Mutating a nanobody against a putative quinol monooxygenase from Rhizobium

The starting design was a 126-residue nanobody that sat against a helix and a neighbouring strand of its target, a putative quinol monooxygenase from Rhizobium. All structures here are models, and every statement about binding is a prediction drawn from the modelled interface, not a measurement.

Target sequence: MVRLKIHPGKLDEFKRIAADSIRVAREKDTGTIRYDIFLNDNETEAVVYEEFANPAARLEHLANLDGNVAGMLAIVDMQAVVSF

Starting nanobody: QVQLQESGGGLVMTGGSLRLSCAVSGRTSSIKLVAWFRQAPGKEREFVSGMRLDDGKTYSADSVKDRFTISRDKTKNTVYLQMNSLKPEDTAVYYCAASDIGLIMALFDRDLKTYWGQGTQVTVSS

Co-folded model of the target and the binder:
């Protein structure tokens, strides 16, 4: 599970990148069981819930999202990634 | 095995500049990505800037992208962080991190190996 703190004023950009990331995972990943993004009530933080079939599926997912992660790192503080 | 050694930290006035160095030694040919993180007292470690070594692609947090520049010297296996227009909120211990996987998210994955330096203190006084 990954926790994201969204920088002030970046909510709309965050939503765009998050939506595209979900689309990319759905369209390109072959072993991702779950990739969900949840905003808190005041839309200042998000939690990413990830589940992969195996370690190779996780690496595939990371490779598919590498471009989106660059944009995301510019606008959030990201906490440790945990995979199951 | 890979070792990272940061240097170049110190005390500087608001508006000043510093250049941090991260010397990479050991099995350096396996390293695909190098980045800088920082941690202020009582705060969580945060990403600052990173570089993918094969193509030179860079990554930067918005708060520093106009003031900090990451670069490398291939002949010395050294990555630099040029920090300009420093502010008191830039005060932190700065850590160099490296990965043998050329994906920036590998630095945030607890199950993938990340190499860390010991850190160098940067203090920006008003």
């Amino acid at each position: 599970m990954v926790r994201l703190k969204i920088h002030p004023g970046k909510l709309d950009e965050f939503k765009r990148i998050a939506a595209d990331s979900i689309r990319v995972a759905r369209e390109k990943d072959t072993g991702t069981i779950r990739y969900d993004i949840f905003l808190n009530d005041n839309e200042t933080e998000a939690v990413v819930y990830e589940e992969f079939a195996n370690p190779a599926a996780r690496l595939e997912h990371l490779a598919n999202l590498d471009g989106n992660v660059a944009g995301m790192l510019a606008i959030v503080d990201m906490q440790a990634v945990v995979s199951f | 095995q890979v070792q990272l050694q940061e240097s170049g930290g110190g005390l500087v006035m608001t508006g000043g500049s510093l250049r941090l160095s991260c010397a990479v030694s050991g099995r350096t040919s396996s390293i695909k990505l190098v980045a800088w993180f920082r941690q202020a007292p009582g705060k969580e470690r945060e990403f600052v800037s990173g570089m993918r070594l094969d193509d030179g692609k860079t990554y930067s947090a918005d708060s520093v992208k106009d003031r900090f520049t990451i670069s490398r010297d291939k002949t010395k296996n050294t990555v630099y962080l040029q920090m300009n227009s420093l502010k008191p909120e830039d005060t932190a211990v700065y850590y160099c991190a490296a990965s043998d996987i050329g994906l920036i998210m590998a630095l945030f994955d607890r199950d993938l190996k990340t190499y860390w330096g010991q850190g160098t203190q940067v203090t920006v006084s008003s």

Residues are numbered sequentially along each chain, not by an antibody scheme. The nanobody's third binding loop, CDR3, laid Leu103, Ile104, Met105 and Phe108 on a mostly hydrophobic target surface that included Leu62, Val69, Leu73 and Met78. Its Asp109 and Asp111 both formed salt bridges with target Arg58. From CDR2, Arg52 paired with target Asp66 and Tyr59 rested on target Ala70. The framework also took part, with Phe47 against target Leu73, Glu44 paired with target Arg3, and Asp62 paired with target Lys10.

Every mutation below was made in the nanobody. Each design was built from, and compared with, the best design up to that point, called the parent.

1. Mutating phenylalanine 108 to alanine and aspartate 111 to phenylalanine, both in CDR3, made predicted binding much weaker. In the parent, Phe108 lay against target Leu73 and Met78, and Asp111 paired with target Arg58. Alanine is too short to fill the space of a ring, and phenylalanine cannot form a salt bridge. The mutant had no reliable modelled pose, and either mutation could have been responsible.

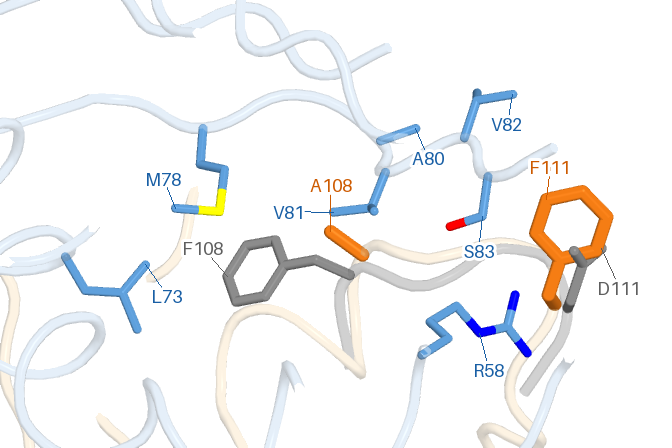
Phenylalanine 108 to alanine and aspartate 111 to phenylalanine, laid onto the parent's pose, with old side chains gray, new ones orange, and target residues including Arg58, Leu73 and Met78 blue. Dashes in these pictures mark polar contacts in a single prediction; the text counts only contacts that most of the models share.

2. With aspartate 111 to glutamate, predicted binding was essentially unchanged. The longer side chain kept the salt bridge with target Arg58 and also leaned against that residue. Either acid apparently served here, and the extra contact brought no clear benefit, so the parent was retained.

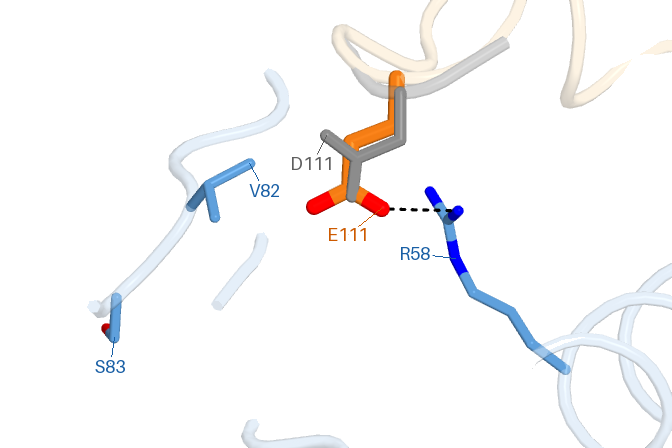
Aspartate 111 to glutamate, with target Arg58, Val82 and Ser83.

3. Tyrosine 59 to histidine in CDR2, together with leucine 112 to valine in CDR3, gave much weaker predicted binding. The tyrosine had rested on target Ala70 and the leucine on target Leu59. Both replacements were smaller and may have covered these nonpolar spots less well, but the complex could not be modelled with enough certainty to tell.

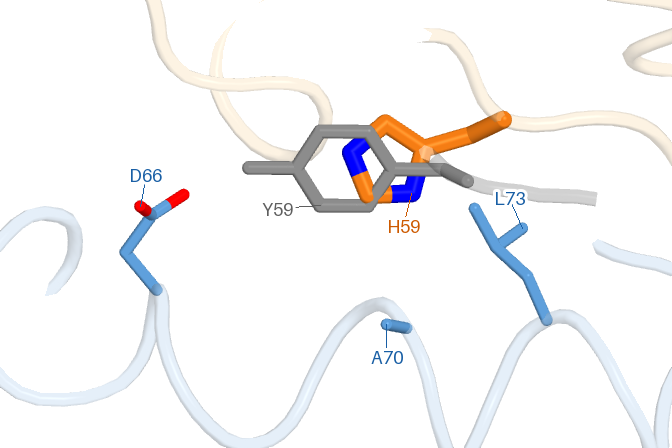
Tyrosine 59 to histidine, with target Asp66, Ala70 and Leu73.

4. This design combined methionine 105 to tryptophan with phenylalanine 108 to glutamate, and its predicted binding was far weaker. The flexible Met105 had fitted among target Leu62, Val69 and Met78, next to the patch that Phe108 covered. No dependable pose emerged. A bulky, rigid tryptophan might have crowded the site, while glutamate would have brought a charge onto a surface with little to replace the water around it.

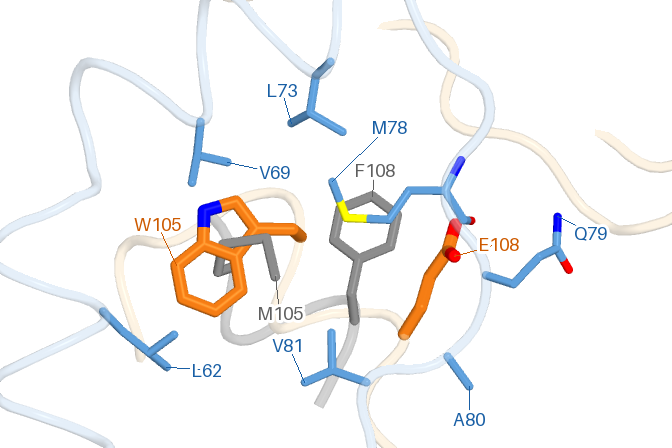
Methionine 105 to tryptophan and phenylalanine 108 to glutamate, laid onto the parent's pose, with target Leu62, Val69, Leu73 and Met78.

5. Leucine 103 to threonine, in CDR3, weakened predicted binding. Threonine touched the same target residues as leucine had, Leu62, Ala63 and Asp66. Target Asp66 even gained a salt bridge from nanobody Lys57 and a hydrogen bond from nanobody Tyr59. The contacts alone therefore did not explain the loss, though a shorter, more polar side chain probably buried less hydrophobic surface.

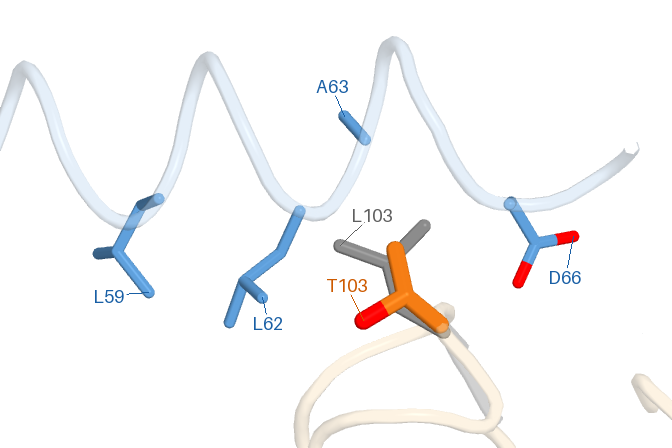
Leucine 103 to threonine, with target Leu59, Leu62, Ala63 and Asp66.

6. Tyrosine 59 to phenylalanine, paired with aspartate 109 to leucine, strengthened predicted binding. Without its hydroxyl, the ring at 59 kept target Ala70 and also reached target Leu73. Leu109 gave up the salt bridge with target Arg58 and only grazed that residue and target Leu62, Ala80 and Val81. Elsewhere, nanobody Glu44, Ile104 and Leu112 lost their packing against target Gln79, Leu73 and Leu59, respectively. Less polar side chains may have suited this surface, with Asp111 still available to pair with the arginine, but the gain could not be assigned to either mutation alone. Both were carried forward in the new parent.

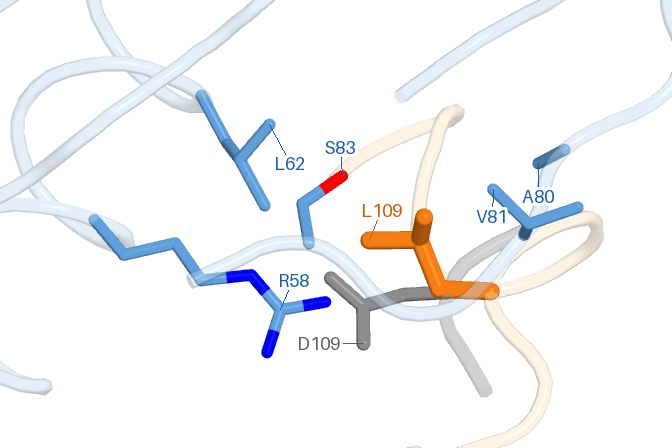
Aspartate 109 to leucine, with target Arg58, Leu62, Ala80 and Val81.

7. Changing phenylalanine 108 to isoleucine and leucine 112 to aspartate left predicted binding much weaker. Phe108 had covered target Leu73 and Met78, whereas Leu112 by now only brushed target Arg58. The mutant could not be placed reliably on the target. Isoleucine is hydrophobic but lacks the reach and flat face of a ring, which may have mattered, although the new charge at 112 could also have contributed.

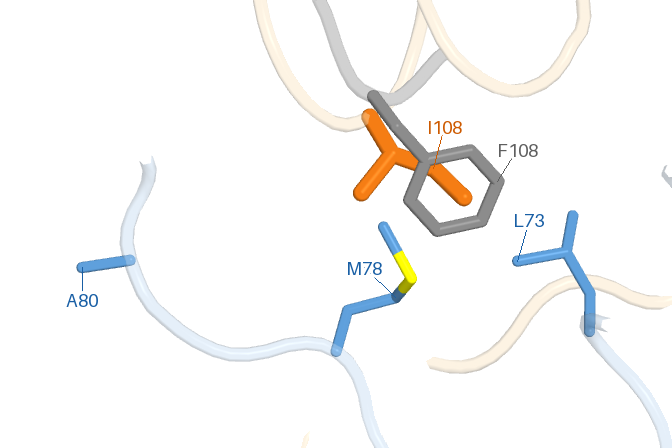
Phenylalanine 108 to isoleucine, with target Leu73, Met78 and Ala80.

8. Isoleucine 104 to phenylalanine, on its own, produced far weaker predicted binding. The backbone hydrogen bond to target Asp66 survived, but the packing shifted. Isoleucine had nestled against target Asp66, Val69 and Ala70, whereas the ring lay on Ala70 and Leu73. Nanobody Phe59 also lost its contact with target Leu73. The larger side chain seems to have left a snug site and intruded on its neighbour's.

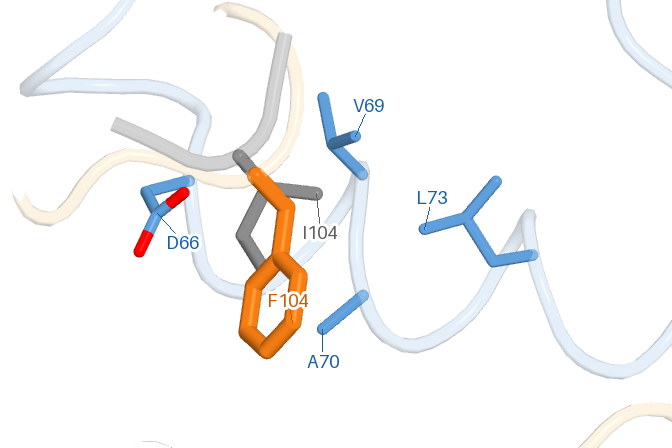
Isoleucine 104 to phenylalanine, with target Asp66, Val69, Ala70 and Leu73.

9. After arginine 110 was changed to phenylalanine in CDR3, predicted binding was stronger. The arginine had hardly reached target Ala80, but the ring settled against both Ala80 and Val82. A backbone hydrogen bond also appeared between framework Arg45 and target Gln79. These small nonpolar residues at the end of the target strand probably suited an aromatic face better than a charged group. With only one mutation made, the gain belonged to Phe110, and this design became the parent.

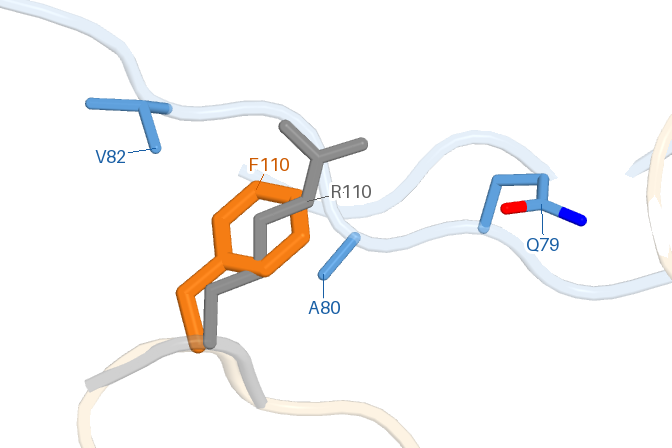
Arginine 110 to phenylalanine, with target Gln79, Ala80 and Val82.

10. Arginine 52 to lysine in CDR2 and threonine 114 to glutamine in CDR3 together gave stronger predicted binding. Lysine kept the salt bridge that arginine had made with target Asp66, and neither residue at 114 touched the target consistently. The contacts thus offered no explanation, and the two effects could not be separated. The new parent carried both mutations.

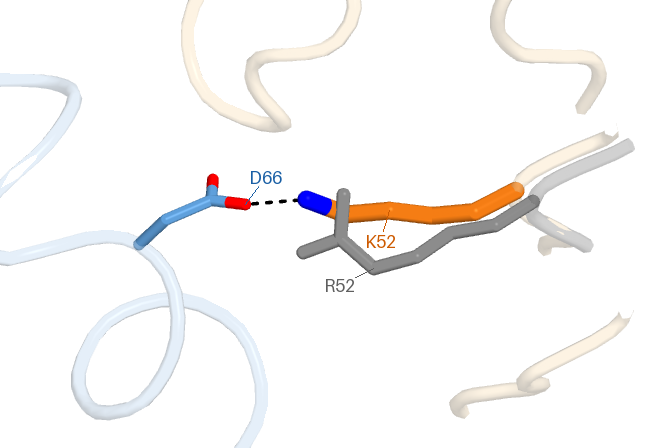
Arginine 52 to lysine, with target Asp66.

11. With phenylalanine 108 to aspartate and leucine 109 to valine, predicted binding became much weaker. The parent's Phe108 sat on target Leu73 and Met78, while its Leu109 made only glancing contact with target Val2, Arg58, Leu62 and Ala80. The model gave no trustworthy pose. A short acid in place of the hydrophobic ring was the likelier cause, though valine was not tested separately.

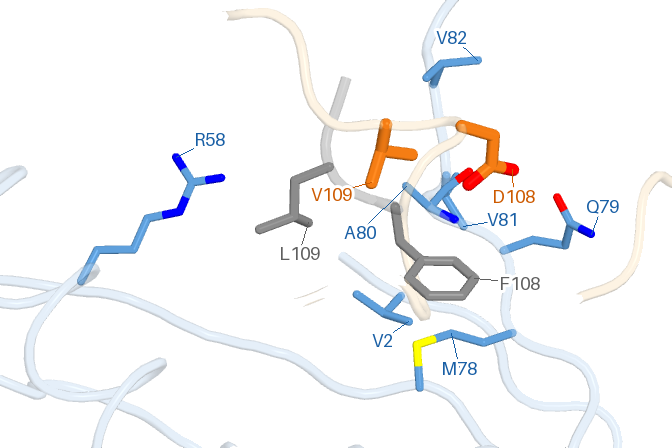
Phenylalanine 108 to aspartate and leucine 109 to valine, laid onto the parent's pose, with target Val2, Arg58, Met78 and Ala80.

12. The single mutation phenylalanine 108 to arginine also made predicted binding much weaker. Arginine left target Leu73 and Met78 and lay against target Val2 instead, and the hydrogen bond from nanobody Arg45 to target Gln79 disappeared. Unlike the earlier paired mutations, this design isolated position 108. It suggested that covering the hydrophobic patch was important, and that a long, charged side chain could not do the job.

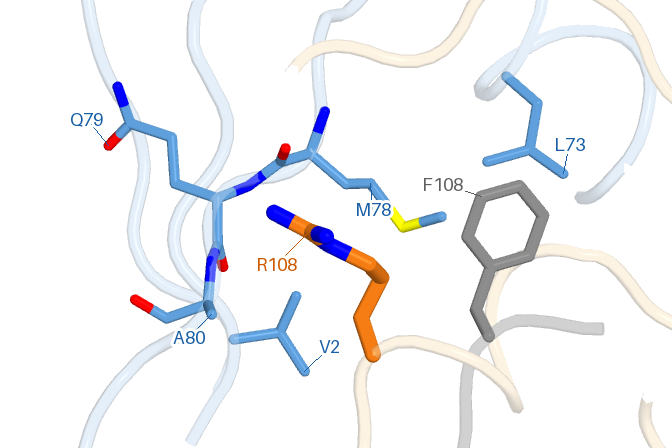
Phenylalanine 108 to arginine, with target Val2, Leu73 and Met78.

13. Methionine 105 to phenylalanine resulted in weaker predicted binding. The ring kept methionine's contacts with target Leu62, Val69 and Met78 and added one with target Val2, so no lost contact accounted for the result. Methionine can bend to fit an irregular hollow, and a rigid ring may have touched the same residues while fitting them less well.

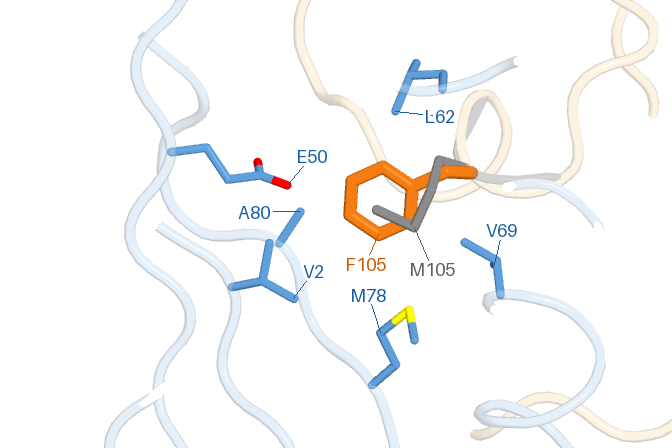
Methionine 105 to phenylalanine, with target Val2, Leu62, Val69 and Met78.

14. Leucine 109 to alanine, combined with aspartate 111 to lysine, weakened predicted binding. Alanine lost the light contacts that leucine had made. Lysine only skimmed target Arg58, replacing a salt bridge with a like charge, and nanobody Phe59 came off target Ala70. The charge reversal was a plausible cause, given that glutamate had been tolerated at 111, but the shorter side chain at 109 may have shared the cost.

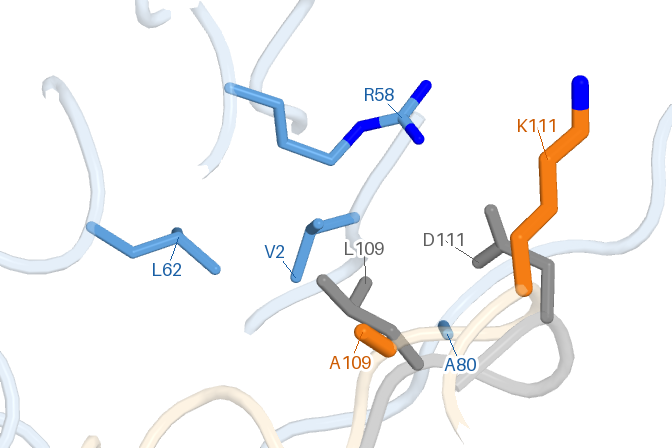
Leucine 109 to alanine and aspartate 111 to lysine, with target Val2, Arg58, Leu62 and Ala80.

15. For isoleucine 104 to tyrosine with phenylalanine 110 to methionine, predicted binding was weaker. Tyr104 behaved much as phenylalanine had there, keeping the backbone hydrogen bond to target Asp66 but moving from target Val69 toward Leu73, which nanobody Phe59 again lost. Met110 only grazed target Val82, where the ring had covered Ala80, Val81 and Val82. Nanobody Asp62 no longer sat near the like charge of target Glu13, but any relief was evidently too small. Either mutation could have driven the decline.

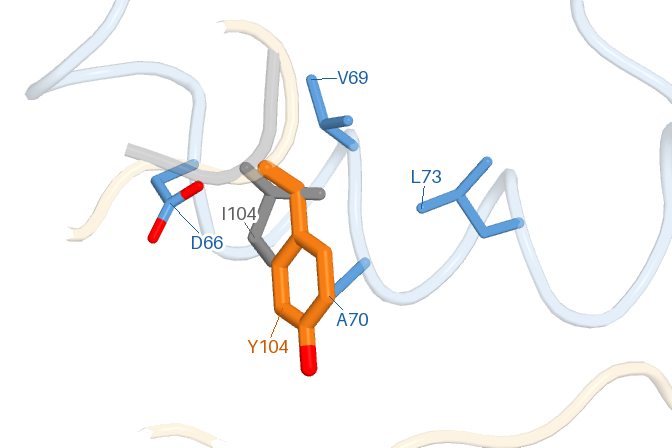
Isoleucine 104 to tyrosine, with target Asp66, Val69, Ala70 and Leu73.

16. Phenylalanine 59 to leucine and phenylalanine 108 to methionine made predicted binding far weaker. Nanobody Leu59 kept target Ala70 and Met108 kept target Met78, but neither reached target Leu73, which both rings had touched. The backbone hydrogen bonds from nanobody Arg45 to target Gln79 and from nanobody Asp62 to target Ala74 were lost too, while Leu109 gained packing against target Leu62. Both replacements were hydrophobic, so size and shape probably mattered in at least one of the two positions.

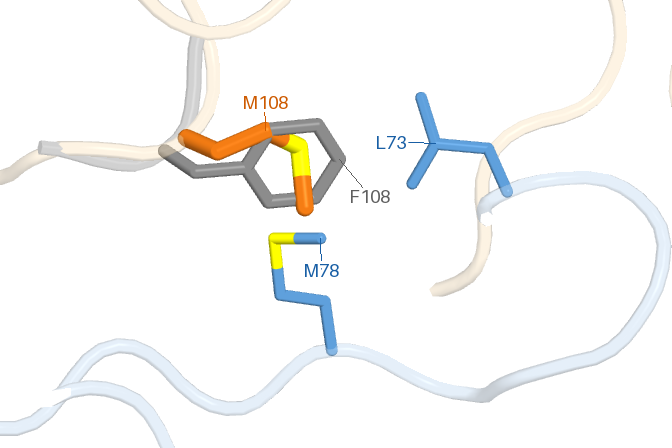
Phenylalanine 108 to methionine, with target Leu73 and Met78.

The best design overall was design 10, whose modelled interface was confident and whose predicted binding was much stronger than that of the starting nanobody. It carried arginine 52 to lysine, tyrosine 59 to phenylalanine, aspartate 109 to leucine, arginine 110 to phenylalanine and threonine 114 to glutamine.

Final nanobody: QVQLQESGGGLVMTGGSLRLSCAVSGRTSSIKLVAWFRQAPGKEREFVSGMKLDDGKTFSADSVKDRFTISRDKTKNTVYLQMNSLKPEDTAVYYCAASDIGLIMALFLFDLKQYWGQGTQVTVSS

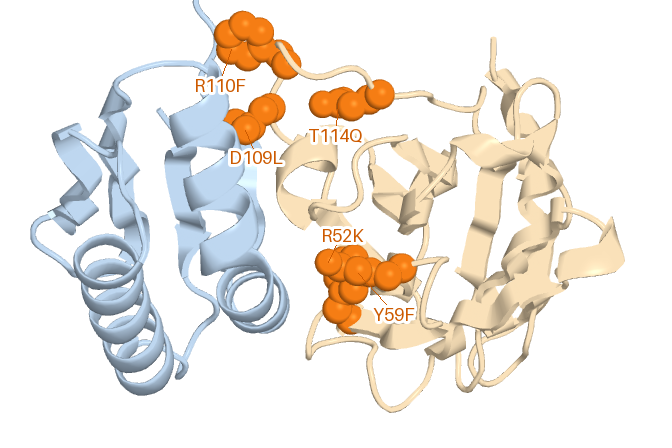
The whole final complex, with the target pale blue, the nanobody pale orange, and side chains that differ from the start shown as orange spheres.

For this target, the predictions favor a well-fitted hydrophobic core. Nanobody Phe108 covered target Leu73 and Met78, and every design that replaced it had much weaker predicted binding, although only arginine was tried alone. Around it, they favor leucine at 103, a compact isoleucine at 104 and a flexible methionine at 105, over the target surface from Leu62 to Ala70. Phenylalanine at 110 extended this cover to target Ala80, Val81 and Val82. Phenylalanine at 59, on target Ala70 and Leu73, and leucine at 109 were favored as a pair.

At the edges, the predictions favor keeping an acid at 111 for target Arg58 and a positive residue at 52 for target Asp66. The final model also held framework contacts that were never mutated: Phe47 on target Leu73, Glu44 with target Lys5, Arg45 with target Gln79, and Asp62 with target Lys10 and Ala74. The predictions argue against charged or smaller side chains at 108, aromatic rings at 104 or 105, threonine at 103 and, less certainly, a positive charge facing target Arg58.